Nanobody mutations against a bacterial PTS subunit IIB

The target is the bacterial PTS glucose/sucrose transporter subunit IIB.

Target sequence: MEENAPYVLEALGGAENIVSVDACITRLRVEVKDTSKVQKTRFKELGAVGVMEVGKGIQVIYGAKADAYKQQINKILGR

Starting nanobody, numbered sequentially rather than by an antibody scheme: QVQLQESGGGLVQPGGSLRLSCAASGTGSRLYSMGWYRQAPGKERELVASIFLDGRLEYAESVEGRFTISRDNVKNTLYLQMNSLKPEDTAMYYCRDDLRGSWGQGTQVTVSS

Predicted complex (target, then binder):
Amino acid sequence: MEENAPYVLEALGGAENIVSVDACITRLRVEVKDTSKVQKTRFKELGAVGVMEVGKGIQVIYGAKADAYKQQINKILGR
Amino acid sequence: QVQLQESGGGLVQPGGSLRLSCAASGTGSRLYSMGWYRQAPGKERELVASIFLDGRLEYAESVEGRFTISRDNVKNTLYLQMNSLKPEDTAMYYCRDDLRGSWGQGTQVTVSS
Repeated sequence: MEENAPYVLEALGGAENIVSVDACITRLRVEVKDTSKVQKTRFKELGAVGVMEVGKGIQVIYGAKADAYKQQINKILGR
Repeated sequence: QVQLQESGGGLVQPGGSLRLSCAASGTGSRLYSMGWYRQAPGKERELVASIFLDGRLEYAESVEGRFTISRDNVKNTLYLQMNSLKPEDTAMYYCRDDLRGSWGQGTQVTVSS
């Protein structure tokens, strides 16, 4: 269980800011409605190796934990 | 889906106190970032107090020093202690899960002599 998943969702701007959540092997990939609501500086303290913004996409580098974060965030969102 | 139920509202004289409760139930009833909001007749709904995931608290200027937000993570219950109540505090009070965007149904607070 990734204990930081609620904090990651908070740093992404909460449920109202989330369009989609996906994961690849090393990255949590999130499309958001408003990137200014994303607290990009918080992800390192939440265990991320790095974070990138591309358009409305936020990629958070969690390595092997990426899929677990996807699943736990979707559980919190009820998706 | 989290379900939020407020209680503790009522009629109170100016200067009085009330404690509002918001019980979370249903799937995912754990409390995350939470807030109390209020709406007086003819006005827009406004934030009263927030408690964030890390426990940081924020209050509207109009209630700071008089109201206290707190939560009990064992009972999954959010509280608003309202002291030194004024007629302008009269409103429907709503609990909200600020992380997930869910609202309670509201509880009426009326401050009148």

All structures and binding outcomes here are computational predictions, and none has been measured.

What do the nanobody mutations R30V, S33N and L99Y do? R30 grazes target P6, S33 hydrogen-bonds to target E10, and L99 rests against target P6, L9 and E10 while making a backbone hydrogen bond with A15.

Predicted affinity is much lower, so the starting design remains the baseline. No reliable binding pose emerges. Tyrosine may be too large for the leucine's site, though the other mutations could share the blame.

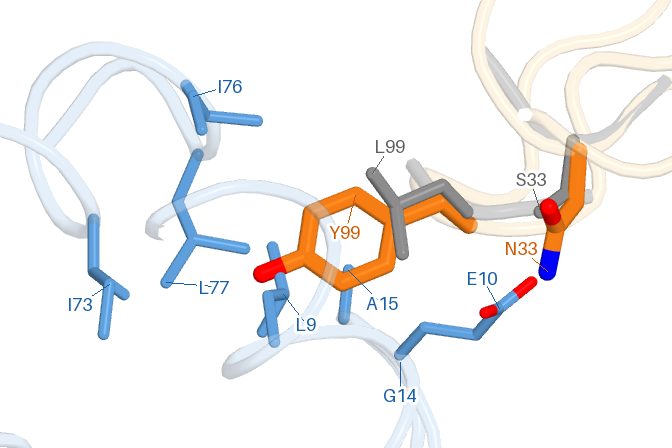
L99Y and S33N overlaid on the earlier pose near target L9, E10 and I76, with old side chains gray, new ones orange and target residues blue. In every panel, a dashed line is a polar contact in that particular model; the discussion ignores those that don't recur across predictions.

How does F52G fare with L99F? In CDR2, F52 only brushes target E10, while L99 in CDR3 lies against the helix that carries it.

The pair is predicted to impair binding severely, and the nanobody cannot be placed with confidence. A second aromatic at 99 strengthens the suspicion of crowding, but losing the ring at 52 may also matter.

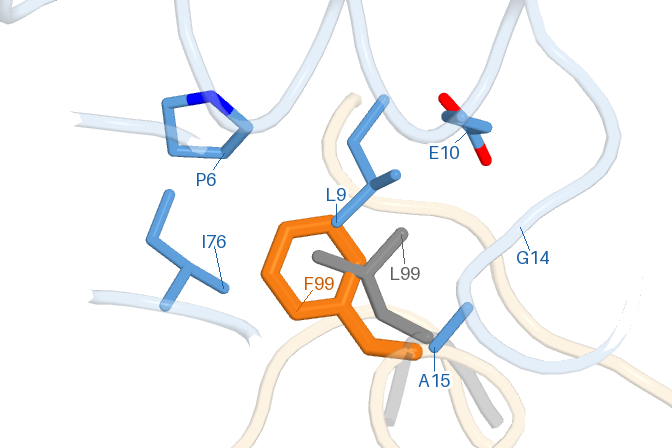
L99F beside target P6, L9, E10 and A15.

What follows from S33W, F52R and L53I? All three original residues meet target E10, and L53 also covers target P6 and Y7.

Predicted affinity is much higher, and this design becomes the baseline. W33 lies against target E10 and G13, R52 forms a salt bridge with E10, and I53 keeps the leucine's contacts while adding a backbone hydrogen bond to E10. Nanobody Y32 and R100 lose their packing against target I76. Surrounding the glutamate and pairing its charge probably outweighs that loss, although no single mutation can take the credit.

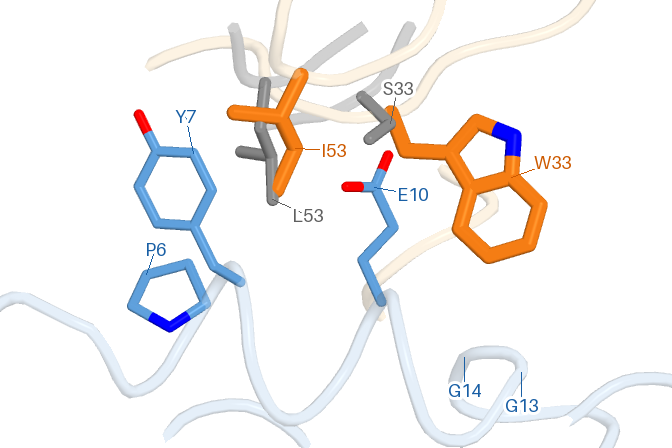
L53I and S33W beside target P6, Y7, E10 and G13.

What if R52F and I53L restore the original CDR2, alongside D98K? R52 and I53 both bond to target E10, whereas D98 skims target G14 and A15.

This design has far lower predicted affinity than the baseline. L53 retains the packing and backbone hydrogen bond, and K98 stays peripheral, but F52 merely rests against target E10. The lost salt bridge is the likeliest cause, with the charge reversal at 98 another candidate.

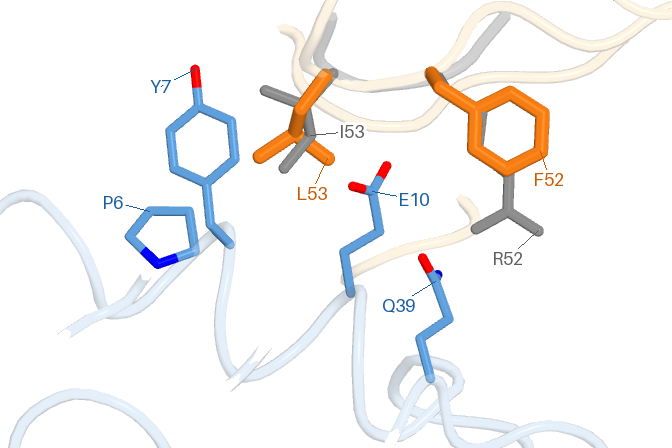
I53L and R52F near target P6, Y7, E10 and Q39.

How do I53Q, R96N and D98G compare? I53 covers target P6, Y7 and E10, R96 forms a salt bridge with target E16, and D98 lightly touches target G14 and A15.

Together they are predicted to impair binding. Q53 hydrogen-bonds to target E10 and the P6 backbone, and nanobody W103 gains a hydrogen bond to target E16. However, N96 scarcely reaches E16, and G98 remains marginal. The new neutral bonds may not make up for the missing charge pair.

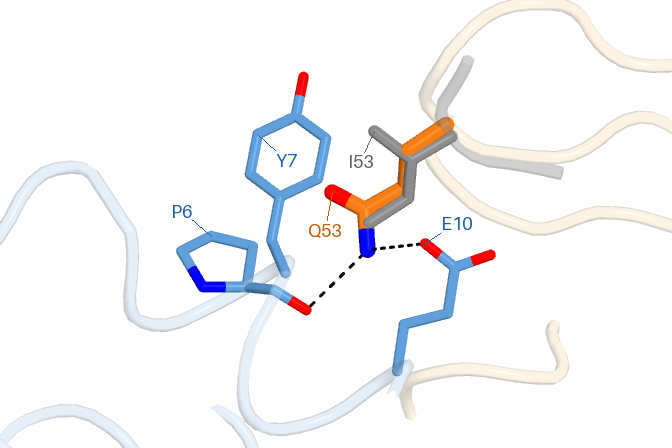
I53Q against target P6, Y7 and E10.

What happens with Y32W and D98L? Y32 in CDR1 leans on target P6, and D98 sits at the fringe of target G14 and A15.

Predicted affinity falls sharply, with no dependable pose. Neither old residue has extensive contacts, so the contacts alone do not explain the drop.

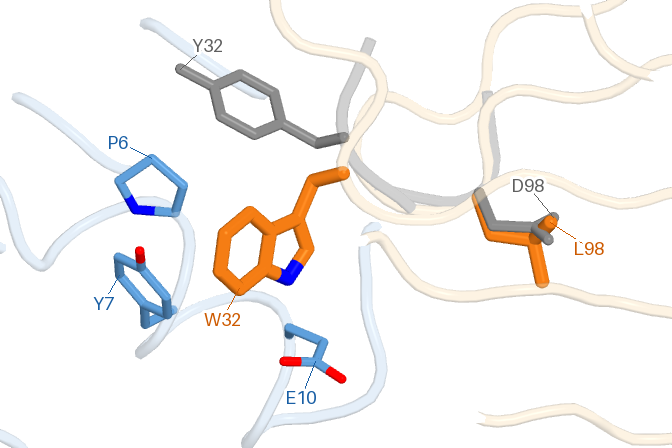
Y32W and D98L with target P6, Y7 and E10.

And if Y32W is paired with G28D? Y32 touches target P6, while G28 has no lasting target contact.

This pairing is predicted to improve binding, and both mutations enter the baseline. W32 spans target P6 and I76, while nanobody R96 loses its packing against target E16 but keeps the salt bridge. The larger ring plausibly helps by covering more nonpolar surface, though D28, still without steady contact, could act indirectly. Since tryptophan is tolerated here, D98L becomes the main suspect in the previous design.

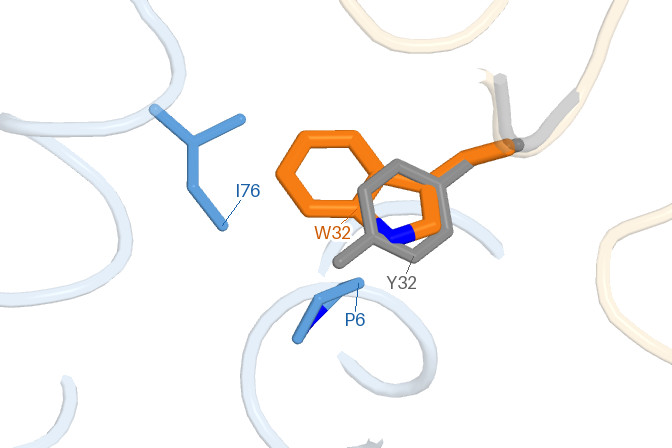
Y32W beside target P6 and I76.

What do L99F and R100I do to CDR3? L99 sits against target P6, L9 and E10, and in this baseline R100 again touches target I76.

Predicted affinity is far lower, and no convincing complex forms. Both replacements are hydrophobic, which suggests that nonpolar character is not enough here without a suitable shape.

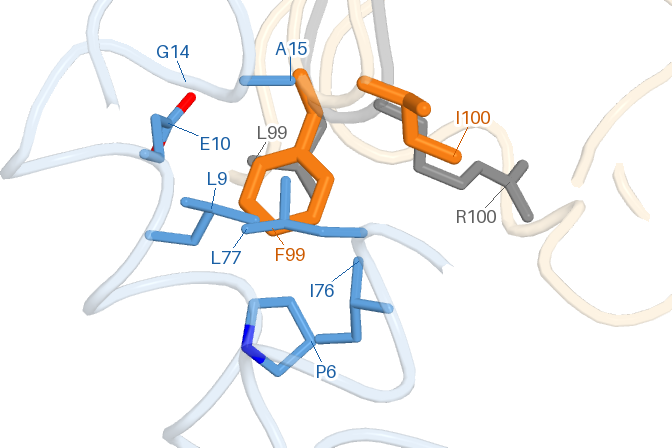
L99F and R100I overlaid on the earlier pose near target P6, L9, E10 and I76.

How does the nanobody respond to I53H and R100F? I53 lies over target P6, Y7 and E10, and R100 meets target I76.

The mutations are predicted to impair binding greatly, leaving the pose uncertain. Flat, rigid rings may fit poorly where a branched chain and a flexible one sit, but their effects cannot be separated.

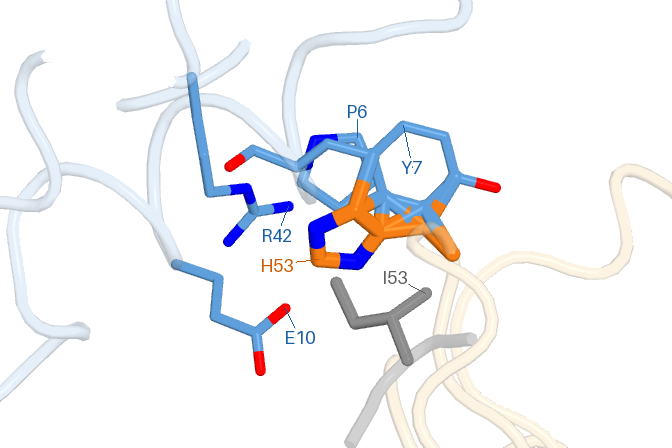
I53H near target P6, Y7, E10 and R42.

What comes of R30D with R52F and I53L? R30 now has no persistent target contact, R52 pairs with target E10, and I53 covers target P6, Y7 and E10.

Much lower predicted affinity results, without a trustworthy pose. Phenylalanine cannot balance the glutamate's charge, which again points to position 52. An added aspartate may also be unwelcome near this acidic site.

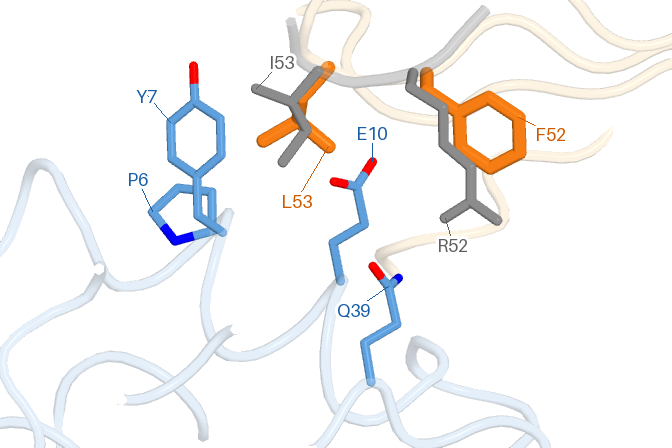
I53L and R52F beside target P6, Y7, E10 and Q39.

What is the effect of two smaller side chains, R52G and L99V? R52 supplies the salt bridge to target E10, and L99 contacts target P6, L9 and E10.

Predicted affinity drops steeply, and the nanobody has no well-defined placement. Glycine cannot form the salt bridge, and valine may be too short to fill the leucine's site. Either could account for the loss.

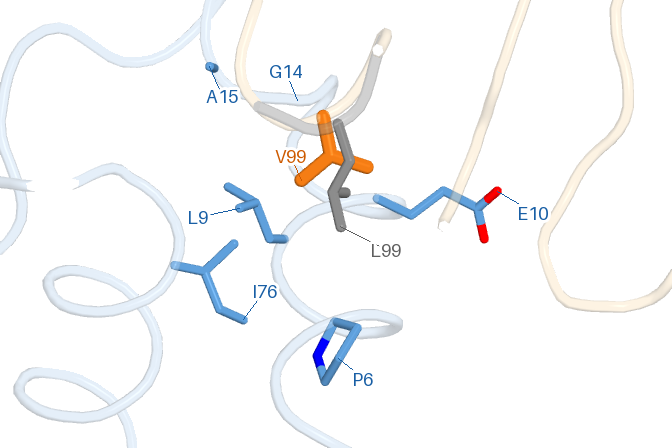
L99V overlaid on the earlier pose near target P6, L9, E10 and A15.

Where do R52K, D98N and R100E lead? R52 pairs with target E10, D98 grazes target G14 and A15, and R100 rests on target I76.

They are predicted to impair binding strongly, and no clear pose is found. Lysine keeps the positive charge but lacks arginine's reach and broad hydrogen-bonding group. E100 also brings negative charge toward an acidic surface, so lysine alone cannot be blamed.

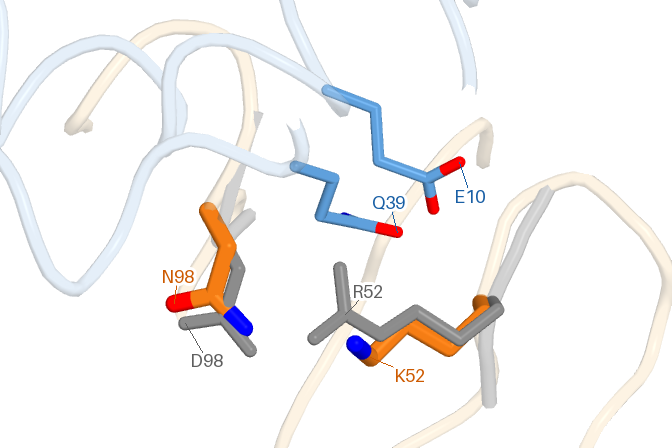
R52K and D98N with target E10 and Q39.

What about two tyrosines, I53Y and L99Y? Both old residues touch target P6 and E10, with I53 also reaching target Y7 and L99 target L9.

Predicted affinity is much lower than the baseline's, and the binding geometry is unresolved. Bulky rings with polar tips may hold the nanobody away from the helix that the aliphatic chains fit against.

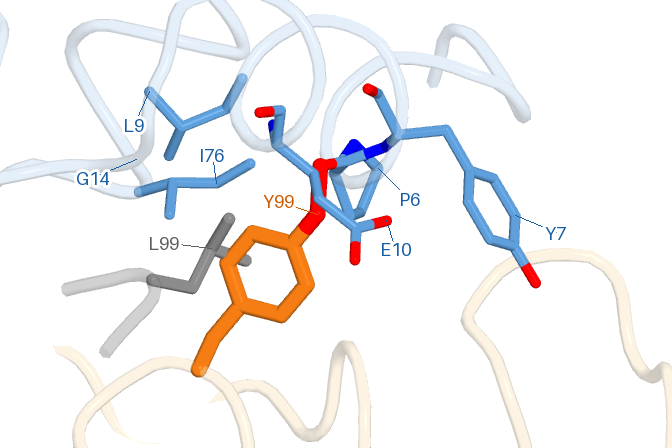
L99Y among target P6, Y7, L9, E10 and I76.

How do R30G, I53V and R100L turn out? R30 makes no stable contact, I53 covers target P6, Y7 and E10, and R100 touches target I76.

The combination is predicted to impair binding heavily and yields no reliable pose. Valine may leave a gap at 53, while removing two arginines could weaken attraction to the target's glutamates.

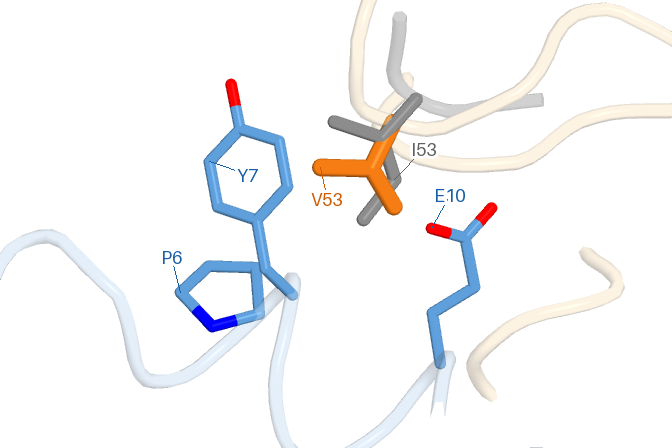
I53V against target P6, Y7 and E10.

What changes with W33R and R100G? In this baseline W33 lies across target E10, G13 and G14, while R100 contacts target I76.

Predicted affinity is far lower, with no settled arrangement of the two proteins. The target's glycines expose backbone that may suit a broad ring better than a flexible charged chain. Glycine at 100 also removes a contacting side chain and could loosen CDR3.

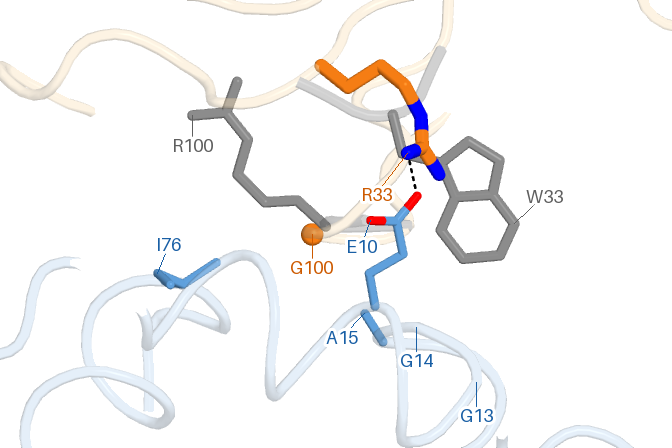
W33R and R100G near target E10, G13, G14 and I76.

How are two glutamates, D98E and L99E, received? D98 brushes target G14 and A15, and L99 nestles against target P6, L9 and E10.

They are predicted to impair binding severely, and no credible pose remains. L99E is the more obvious suspect, since it would put a negative charge against nonpolar residues and beside the target's own E10.

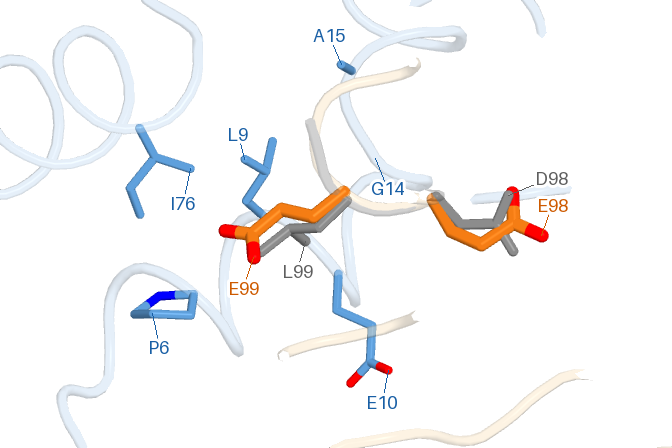
L99E and D98E overlaid on the earlier pose near target L9, E10, G14 and A15.

What does I53E do together with L99F? The original side chains share the target helix running through P6 and E10.

Predicted affinity is again much lower, and the complex cannot be modelled confidently. E53 may repel target E10, while F99 repeats a mutation seen only in designs that fare poorly.

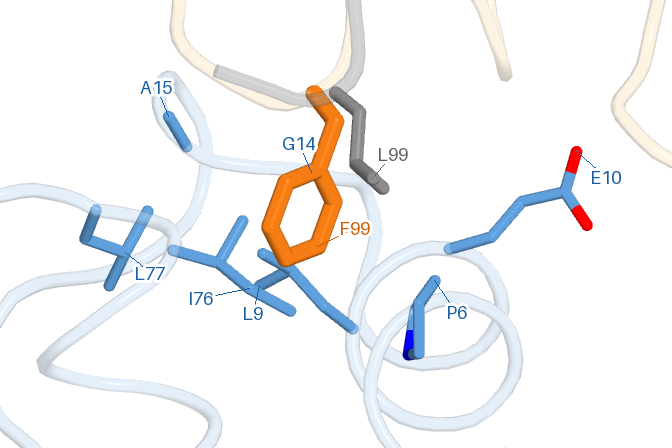
L99F overlaid on the earlier pose near target P6, L9, I76 and L77.

What results from R52K, I53G and R100G? R52 and I53 both engage target E10, I53 also covers target P6 and Y7, and R100 meets target I76.

This design is predicted to impair binding greatly and has no dependable pose. The glycines remove packing surface and probably make both loops more mobile, obscuring any effect of the lysine.

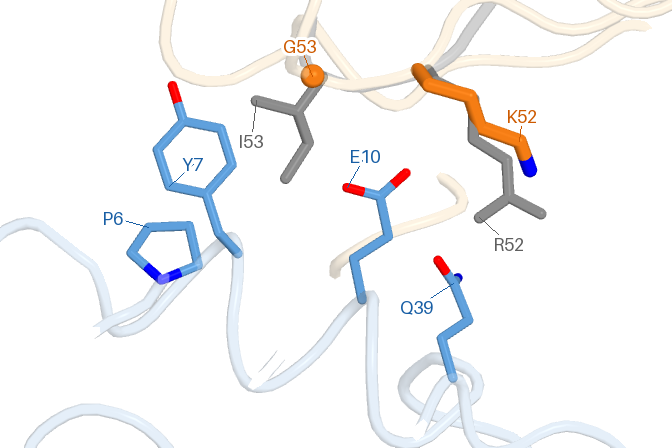
I53G and R52K near target P6, Y7, E10 and Q39.

How do R96K and G101S fare? R96 forms a salt bridge with target E16, and G101 only skims target A15.

Predicted affinity is higher, and both mutations are kept. K96 preserves the salt bridge, while S101 lies against target E16 and hydrogen-bonds to it. An extra polar partner for that glutamate plausibly explains the gain, though lysine may contribute too.

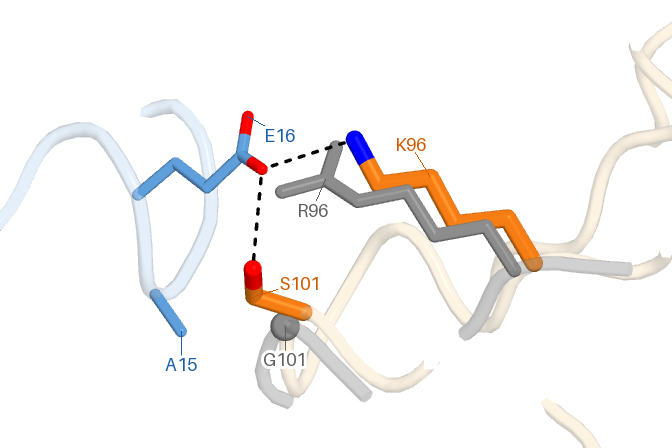
G101S and R96K beside target A15 and E16.

This design is the best overall, with a confidently modelled interface and much higher predicted affinity than the start. It carries G28D, Y32W, S33W, F52R, L53I, R96K and G101S.

Final sequence: QVQLQESGGGLVQPGGSLRLSCAASGTDSRLWWMGWYRQAPGKERELVASIRIDGRLEYAESVEGRFTISRDNVKNTLYLQMNSLKPEDTAMYYCKDDLRSSWGQGTQVTVSS

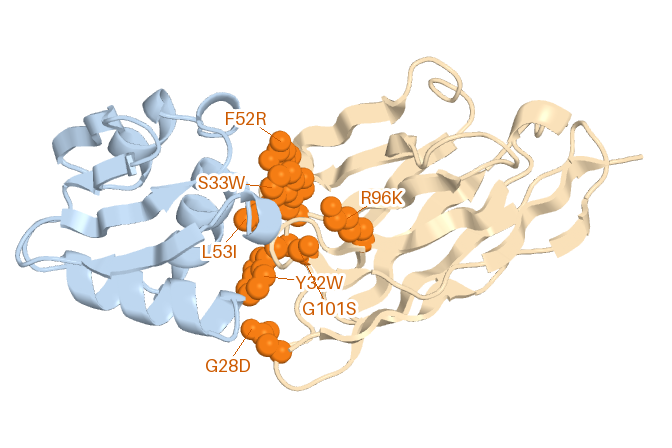
The whole final complex, with the target pale blue, the nanobody pale orange and side chains that differ from the start as orange spheres.

The predictions favor a binder that gives target E10 and E16 each a positive partner and supporting contacts. For E10, that means nanobody arginine at 52, a broad ring at 33 and a backbone hydrogen bond from 53. For E16, it means lysine or arginine at 96, with the best design pairing lysine with a small hydrogen-bond donor, serine, at 101.

The target's P6, Y7, L9 and I76 appear to reward closely fitting side chains: tryptophan at 32, isoleucine at 53, leucine at 99 and arginine's long chain at 100. The predictions disfavor losing either salt bridge, placing rings, smaller residues or polar ones at 53, and making 99 aromatic, shorter or acidic. Every design that replaces nanobody R100 or D98 also fares worse, even though D98 hardly meets the target. Because the mutations always come in combinations, these preferences for individual positions remain inferences.